Researcher: The target is the bacterial large ribosomal subunit protein bL17: MPRPKKGPRLGGSPSHQRKILANLAAQLIVHERITTTTAKAKLLRPYVEKIITKAKRGDLHARRLVLRKIPDADVVTKLFDEVGPRYAERPGGYTRITRVGPRRGDGAEQAIIELV

The starting antibody Fv, numbered sequentially along each chain, is: VH: DVQLQESGPSLVKPSQTLSLTCSVTGDTKFFYLWSWIRKFPGNRLEYMGFVRDSGSATYNPSLKSRISITRDTSKNQYYLDLNSVTTEDTATYYCANVTSGYWGQGTLVTVSA VL: DIVLTQSPATLSVTPGNSVSLSCRASQSVDYRLHWYQQKSHESPRLLIKYIDERMSGIPSRFSGSGSGTDFTLSINSVETEDFGMYFCQQYMNYRMTFGGGTKLEIK

Folding the sequences together gives this model.
Amino acid sequence: MPRPKKGPRLGGSPSHQRKILANLAAQLIVHERITTTTAKAKLLRPYVEKIITKAKRGDLHARRLVLRKIPDADVVTKLFDEVGPRYAERPGGYTRITRVGPRRGDGAEQAIIELV
Amino acid sequence: DVQLQESGPSLVKPSQTLSLTCSVTGDTKFFYLWSWIRKFPGNRLEYMGFVRDSGSATYNPSLKSRISITRDTSKNQYYLDLNSVTTEDTATYYCANVTSGYWGQGTLVTVSA
Amino acid sequence: DIVLTQSPATLSVTPGNSVSLSCRASQSVDYRLHWYQQKSHESPRLLIKYIDERMSGIPSRFSGSGSGTDFTLSINSVETEDFGMYFCQQYMNYRMTFGGGTKLEIK
């Protein structure tokens, strides 16, 4: 059986995947370091880095675009007032993924994704 | 359902250190800039600085040489230390998370000989 | 630091009438302009964030407008509970500043 494309296959519809990624992005913005499966971390990285790039612009239009993806105003406020400005001089690569091995129980490969 | 409460002395002598505690209860999921603000007689508000959950702090440059803001996440508290106070430091001190709009009720600190 | 100048310093109004409070910044704050209310013996209360984003639980009679350097807080049909101090606040580059305030009082 061909393996489903790793990372992007979270089950369900594209809108379900977007909700999972939006929640993970919100968690990463709030805690700045989260543990999740390696598959989810790899999907999350490009998703959240695009969002951080919009926060570096810092204008009202960018805020409204991000709110459509992450409709939690408190998270977006932290993103635009703290996280985005932090990376003003950095052209990309705002996250790091570190593998931490399989978890107990089902053996799923775990990783830490964190803001650099 | 979030509350911030300042505690500490109401009277401090000049040249001493003013030490205040902010105790926080409730859901602090969106609290990430743990701030101190003071209000002088005459209604002027001054932002003193903040500490992040990481322990990293940023201070108003006018206070930088004598201010320290720290956090103890295990106690859900954060602290203000202001060294070498003068009578000009007499003010109502607030702990706040200004990005979320939550403020404590404020505590008046008088600096007097 | 960015200076915020509020006018008028005092505004006397009969309940039921509408008012506008002005805040002018010494340089552009883009959209990072916020409004607080402080009643006697109370802590500041955030009313409006980012020019016009009303906080949860704030009555619809409060609204904000403006851009760049010129901002307005409007209170439609003032109620007796609205009397107190109003401050604008900006947050650019971690250097928060507050305006001097407008006192809203009963005429």

Modeller: All structures and binding effects here come from computational prediction rather than laboratory measurement.

Researcher: Light-chain E53 in CDR-L2 forms a salt bridge with the target's R63. Does E53D make the binder less effective?

Modeller: No, it is predicted to be about equally effective. The shorter aspartate finds no steady contact, and light-chain Y31 loses its hydrogen bond to the target's G58 backbone. Both seem dispensable here. The starting design remains the template, our running best.

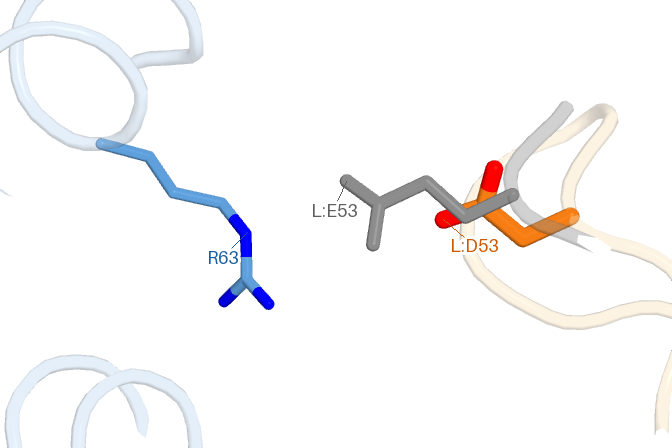
Light-chain E53D near the target's R63, with the old side chain gray, the new one orange and target residues blue. Each close-up shows one of several predicted models, with close polar atoms joined by dashes; a bond that most other predictions lack is treated as absent in the text.

Researcher: Heavy-chain R52 in CDR-H2 pairs with the target's E82, close to R86. Light-chain Y31 in CDR-L1 touches the target's G58, D59, L60 and R63. What would you expect from heavy-chain R52M with light-chain Y31W?

Modeller: Expect weaker binding, with no reliable pose. Methionine removes a charge and tryptophan trades a hydroxyl for bulk, but either could be responsible. Neither is kept.

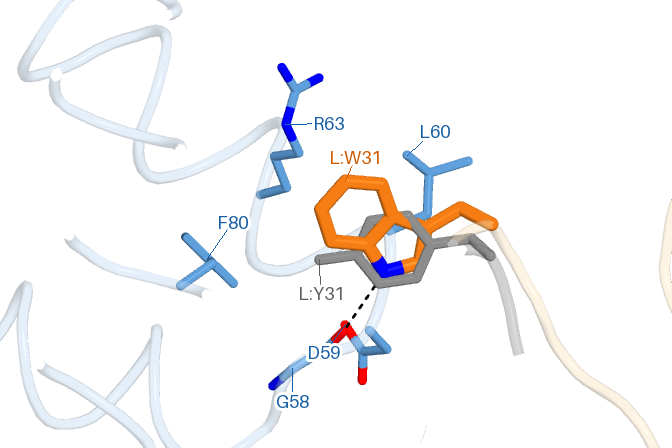
Light-chain Y31W with the target's G58, D59, L60, R63 and F80.

Researcher: Heavy-chain K29 in CDR-H1 rests against the target's V30. Is K29L worth it?

Modeller: Probably not; binding is predicted to fall. Leucine might seem a natural partner for valine, but no convincing pose emerges, so contacts cannot explain the loss. Lysine stays.

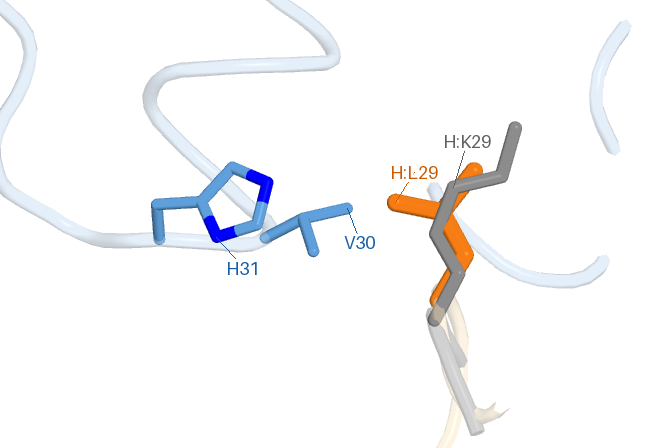
Heavy-chain K29L laid onto the earlier pose, near the target's V30 and H31.

Researcher: Light-chain K49, in the framework, grazes the target's T77. Does K49R loosen the hold?

Modeller: No, the predicted hold is much the same. Arginine forms a salt bridge with the target's D74 but also approaches the positive R63, so attraction and repulsion may cancel. The template is unchanged.

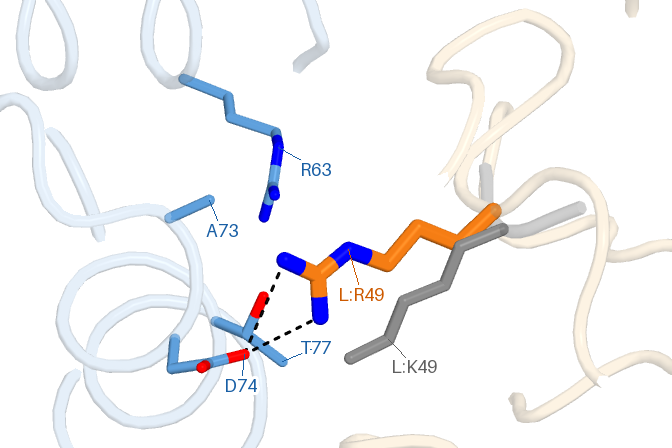
Light-chain K49R with the target's R63, A73, D74 and T77.

Researcher: Heavy-chain Y32 in CDR-H1 lies against the target's K78. Y32I would impair recognition. True?

Modeller: Not true; predicted recognition improves. Isoleucine contacts the target's T77, K78, D81 and E82, so a compact branched side chain may fit this helix better. Heavy-chain R52 loses its salt bridge but reaches the target's D81 backbone and P85, while heavy-chain S54 hydrogen-bonds to the target's E82. This becomes the template.

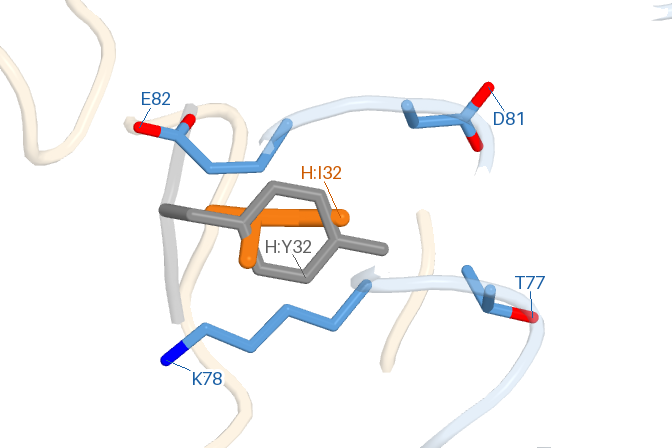
Heavy-chain Y32I in the new pose, with the target's T77, K78, D81 and E82.

Researcher: Next door, heavy-chain L33 only brushes the target's D81. Does L33Y make the binder less effective?

Modeller: No, it is predicted to be far more effective. The pose shifts, and tyrosine lies along the target's D74, T77 and K78, hydrogen-bonding to E82 and, through its backbone, to D74. A broad ring with a polar tip plausibly suits this charged helix. Heavy-chain F30 also moves onto the target's A26, Q27 and D72. L33Y joins the template.

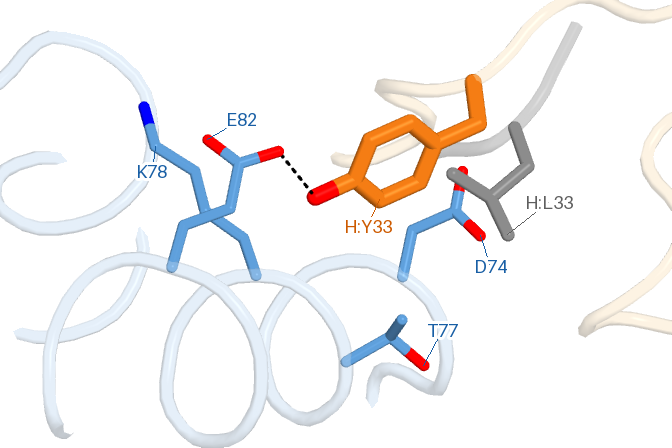
Heavy-chain L33Y in the new pose, with the target's D74, T77, K78 and E82.

Researcher: Light-chain Y94 in CDR-L3 hydrogen-bonds to the target's D81 backbone and leans on E82. What would you expect from Y94N?

Modeller: Expect roughly unchanged binding. Asparagine makes no lasting contact, which suggests the tyrosine contributes little. The template stands.

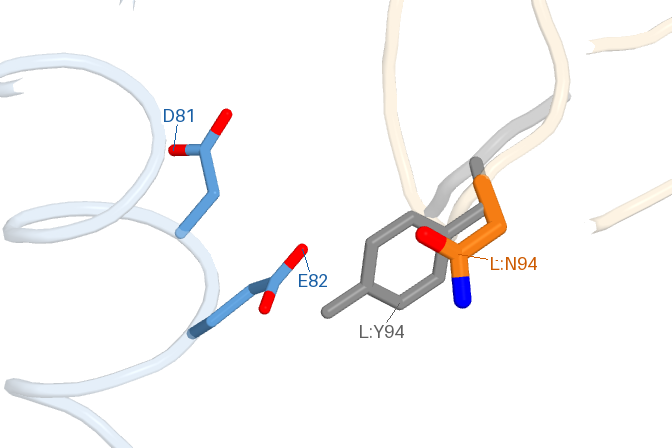
Light-chain Y94N near the target's D81 and E82.

Researcher: Light-chain D52 in CDR-L2 has a salt bridge with the target's R64. Is D52H worth trying?

Modeller: Not for binding; little change is expected. Histidine hardly reaches that arginine, so the bridge appears optional, perhaps because water competes for the charges. Aspartate stays.

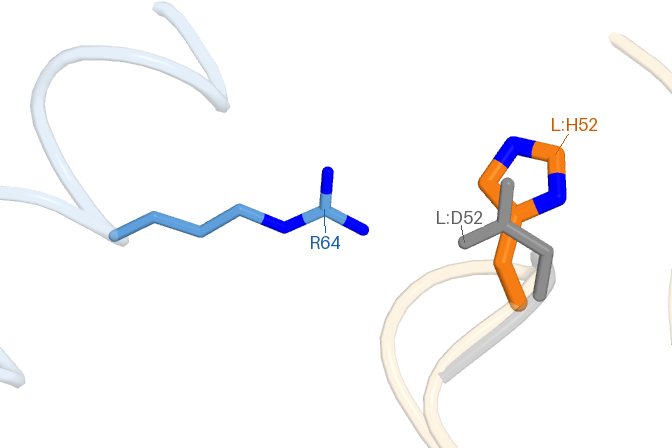
Light-chain D52H beside the target's R64.

Researcher: Heavy-chain F30 sits against the target's A26, Q27, D72 and V75, while light-chain K49 skims the target's A73. Does heavy-chain F30L with light-chain K49I reduce the hold?

Modeller: Yes, the predicted hold drops sharply, and no dependable pose remains. A ring and a charge disappear together, so neither mutation can be singled out. Both are discarded.

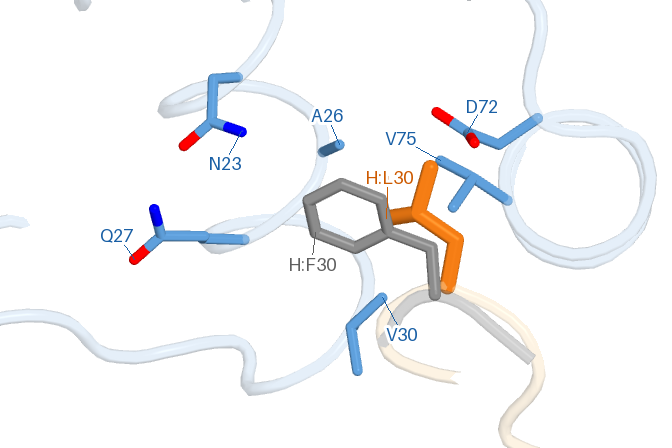
Heavy-chain F30L laid onto the earlier pose, with the target's N23, A26, Q27, V30, D72 and V75.

Researcher: Light-chain Y50 in CDR-L2 packs against the target's L60 and R63 and hydrogen-bonds to R63. Y50R would impair recognition. True?

Modeller: True; predicted recognition is greatly impaired, with no trustworthy pose. Losing the ring's packing is a likely cause, and a positive charge near the target's R63 and R64 may add repulsion. Tyrosine stays.

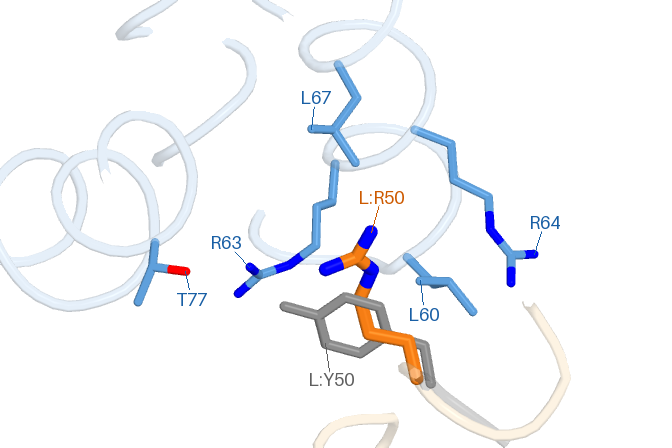
Light-chain Y50R laid onto the earlier pose, with the target's L60, R63, R64, L67 and T77.

Researcher: Does light-chain Y50E, replacing that same contact with the target's L60 and R63, make the binder less effective?

Modeller: Yes, far less effective in the prediction. The pose shifts, glutamate finds no stable partner, and contacts elsewhere in both chains disappear. Since either charge fares badly, this spot probably needs tyrosine's ring, perhaps with its hydroxyl. The template is retained.

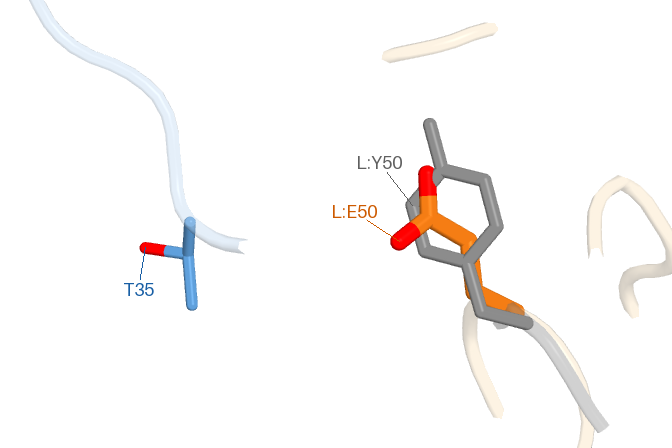
Light-chain Y50E in the new pose, with the target's T35.

Researcher: Heavy-chain F31 in CDR-H1 grazes the target's D74. Heavy-chain T99 in CDR-H3 hydrogen-bonds to that aspartate and touches the target's T77. What would you expect from F31L with T99Y?

Modeller: Expect stronger binding. The leucine still only grazes the target's D74, while the tyrosine packs against T77. Heavy-chain S100 takes up a hydrogen bond to the target's D74, and light-chain Y91 gains one to the target's R63. Those bonds may explain the gain, though credit cannot be divided between the mutations. Both enter the template.

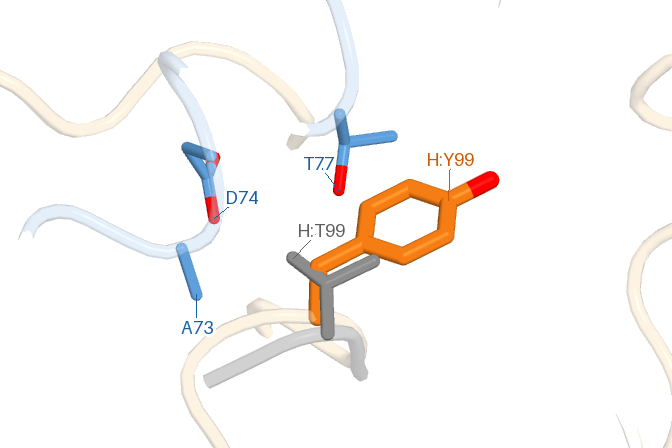
Heavy-chain T99Y with the target's A73, D74 and T77.

Researcher: Heavy-chain F30 still contacts the target's A26, Q27, D72 and V75. Is F30N worth it?

Modeller: Not for binding; no real change is expected. Asparagine hydrogen-bonds to the target's Q27 and D72 and still touches V75, while the heavy-chain K29 backbone also bonds to the target's Q27. Polar contacts seem to compensate for the ring. The template keeps phenylalanine.

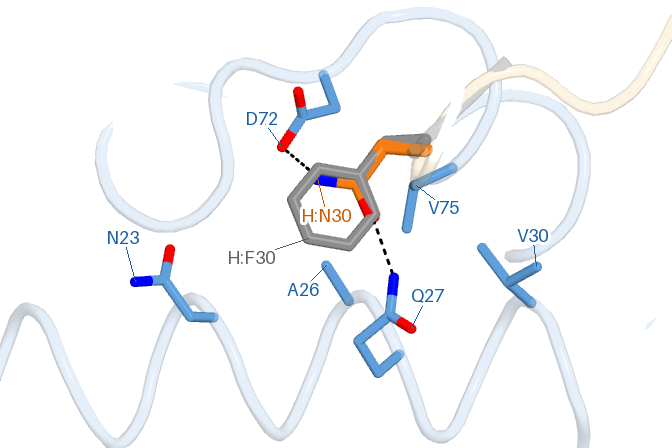
Heavy-chain F30N with the target's N23, A26, Q27, V30, D72 and V75.

Researcher: Heavy-chain N97 in CDR-H3 hydrogen-bonds to the target's D74. Does N97I weaken the hold?

Modeller: No, the modelled hold is about the same. Isoleucine scarcely touches the aspartate, whose other partners may make this bond redundant. Asparagine stays.

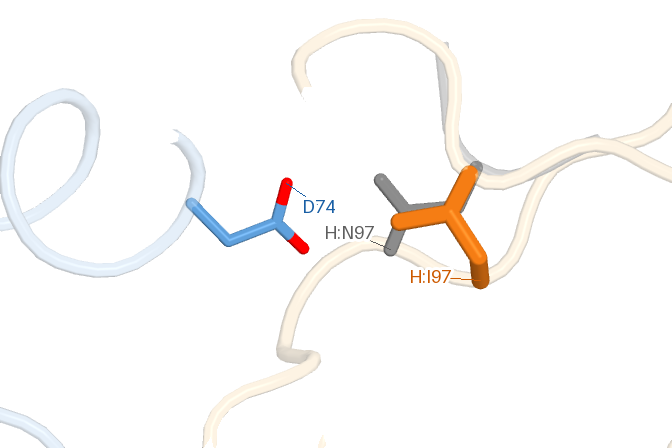
Heavy-chain N97I near the target's D74.

Researcher: Replacing that same bond to the target's D74 through heavy-chain N97R would impair recognition. True?

Modeller: True, predicted recognition suffers, even though arginine forms a salt bridge there. Heavy-chain S100 loses its bond to the target's D74, and heavy-chain F30 leaves the target's D72 and gains V30. The long side chain may disturb its neighbours in a way isoleucine does not. It is dropped.

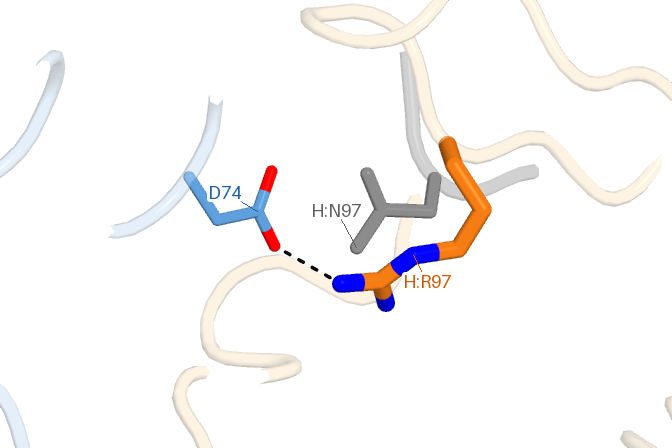
Heavy-chain N97R with the target's D74.

Researcher: Does heavy-chain F30I, replacing the ring against the target's A26, Q27, D72 and V75, make the binder less effective?

Modeller: Yes, it is predicted to be less effective. Isoleucine keeps only the contact with D72, although heavy-chain L31 now packs against the target's D74. It apparently offers neither phenylalanine's reach nor asparagine's hydrogen bonds. The template stands.

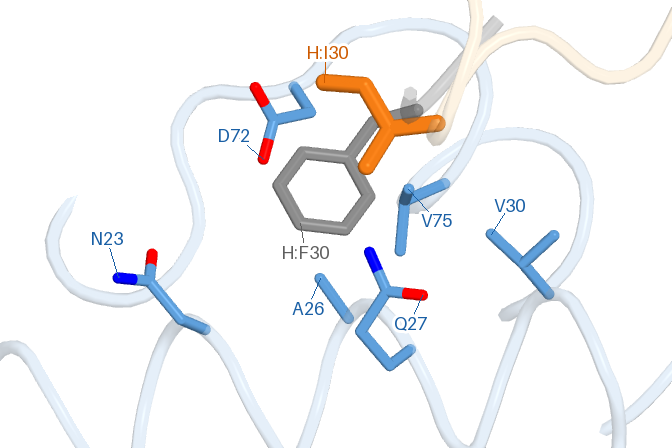
Heavy-chain F30I with the target's N23, A26, Q27, V30, D72 and V75.

Researcher: Which design comes out best?

Modeller: The one carrying heavy-chain F31L, Y32I, L33Y and T99Y, predicted with a confident interface to bind far better than the start: VH: DVQLQESGPSLVKPSQTLSLTCSVTGDTKFLIYWSWIRKFPGNRLEYMGFVRDSGSATYNPSLKSRISITRDTSKNQYYLDLNSVTTEDTATYYCANVYSGYWGQGTLVTVSA VL: DIVLTQSPATLSVTPGNSVSLSCRASQSVDYRLHWYQQKSHESPRLLIKYIDERMSGIPSRFSGSGSGTDFTLSINSVETEDFGMYFCQQYMNYRMTFGGGTKLEIK

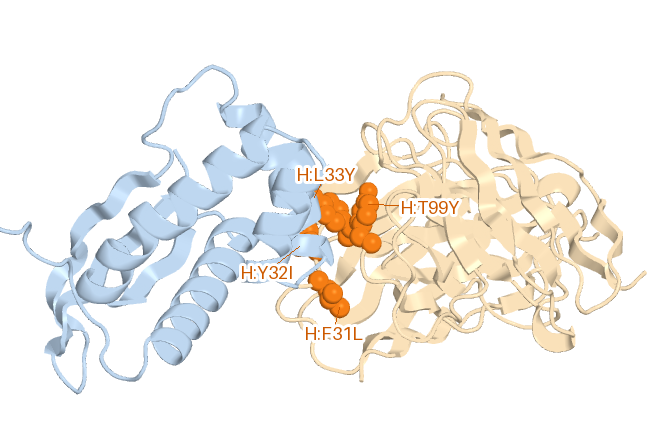
The final complex, with the target pale blue, the binder pale orange and the changed side chains as orange spheres.

Researcher: What does this target want from a binder?

Modeller: The predictions favor close packing and hydrogen bonds along the target's helix from D74 to E82. That means a compact isoleucine at heavy-chain 32 and tyrosine at 33, with the L31 and Y99 pair adding a further gain. Heavy-chain 30 suits a ring or a hydrogen-bonding asparagine, and light-chain 50 needs its tyrosine against the target's L60 and R63. Light-chain 52, 53 and 94 each tolerate losing contacts.

They disfavor either charge at light-chain 50, leucine at heavy-chain 29, isoleucine at heavy-chain 30 and arginine at heavy-chain 97. New salt bridges to the target's D74 bring no predicted gain, so the fit of the surrounding residues seems to matter more than pairing charges.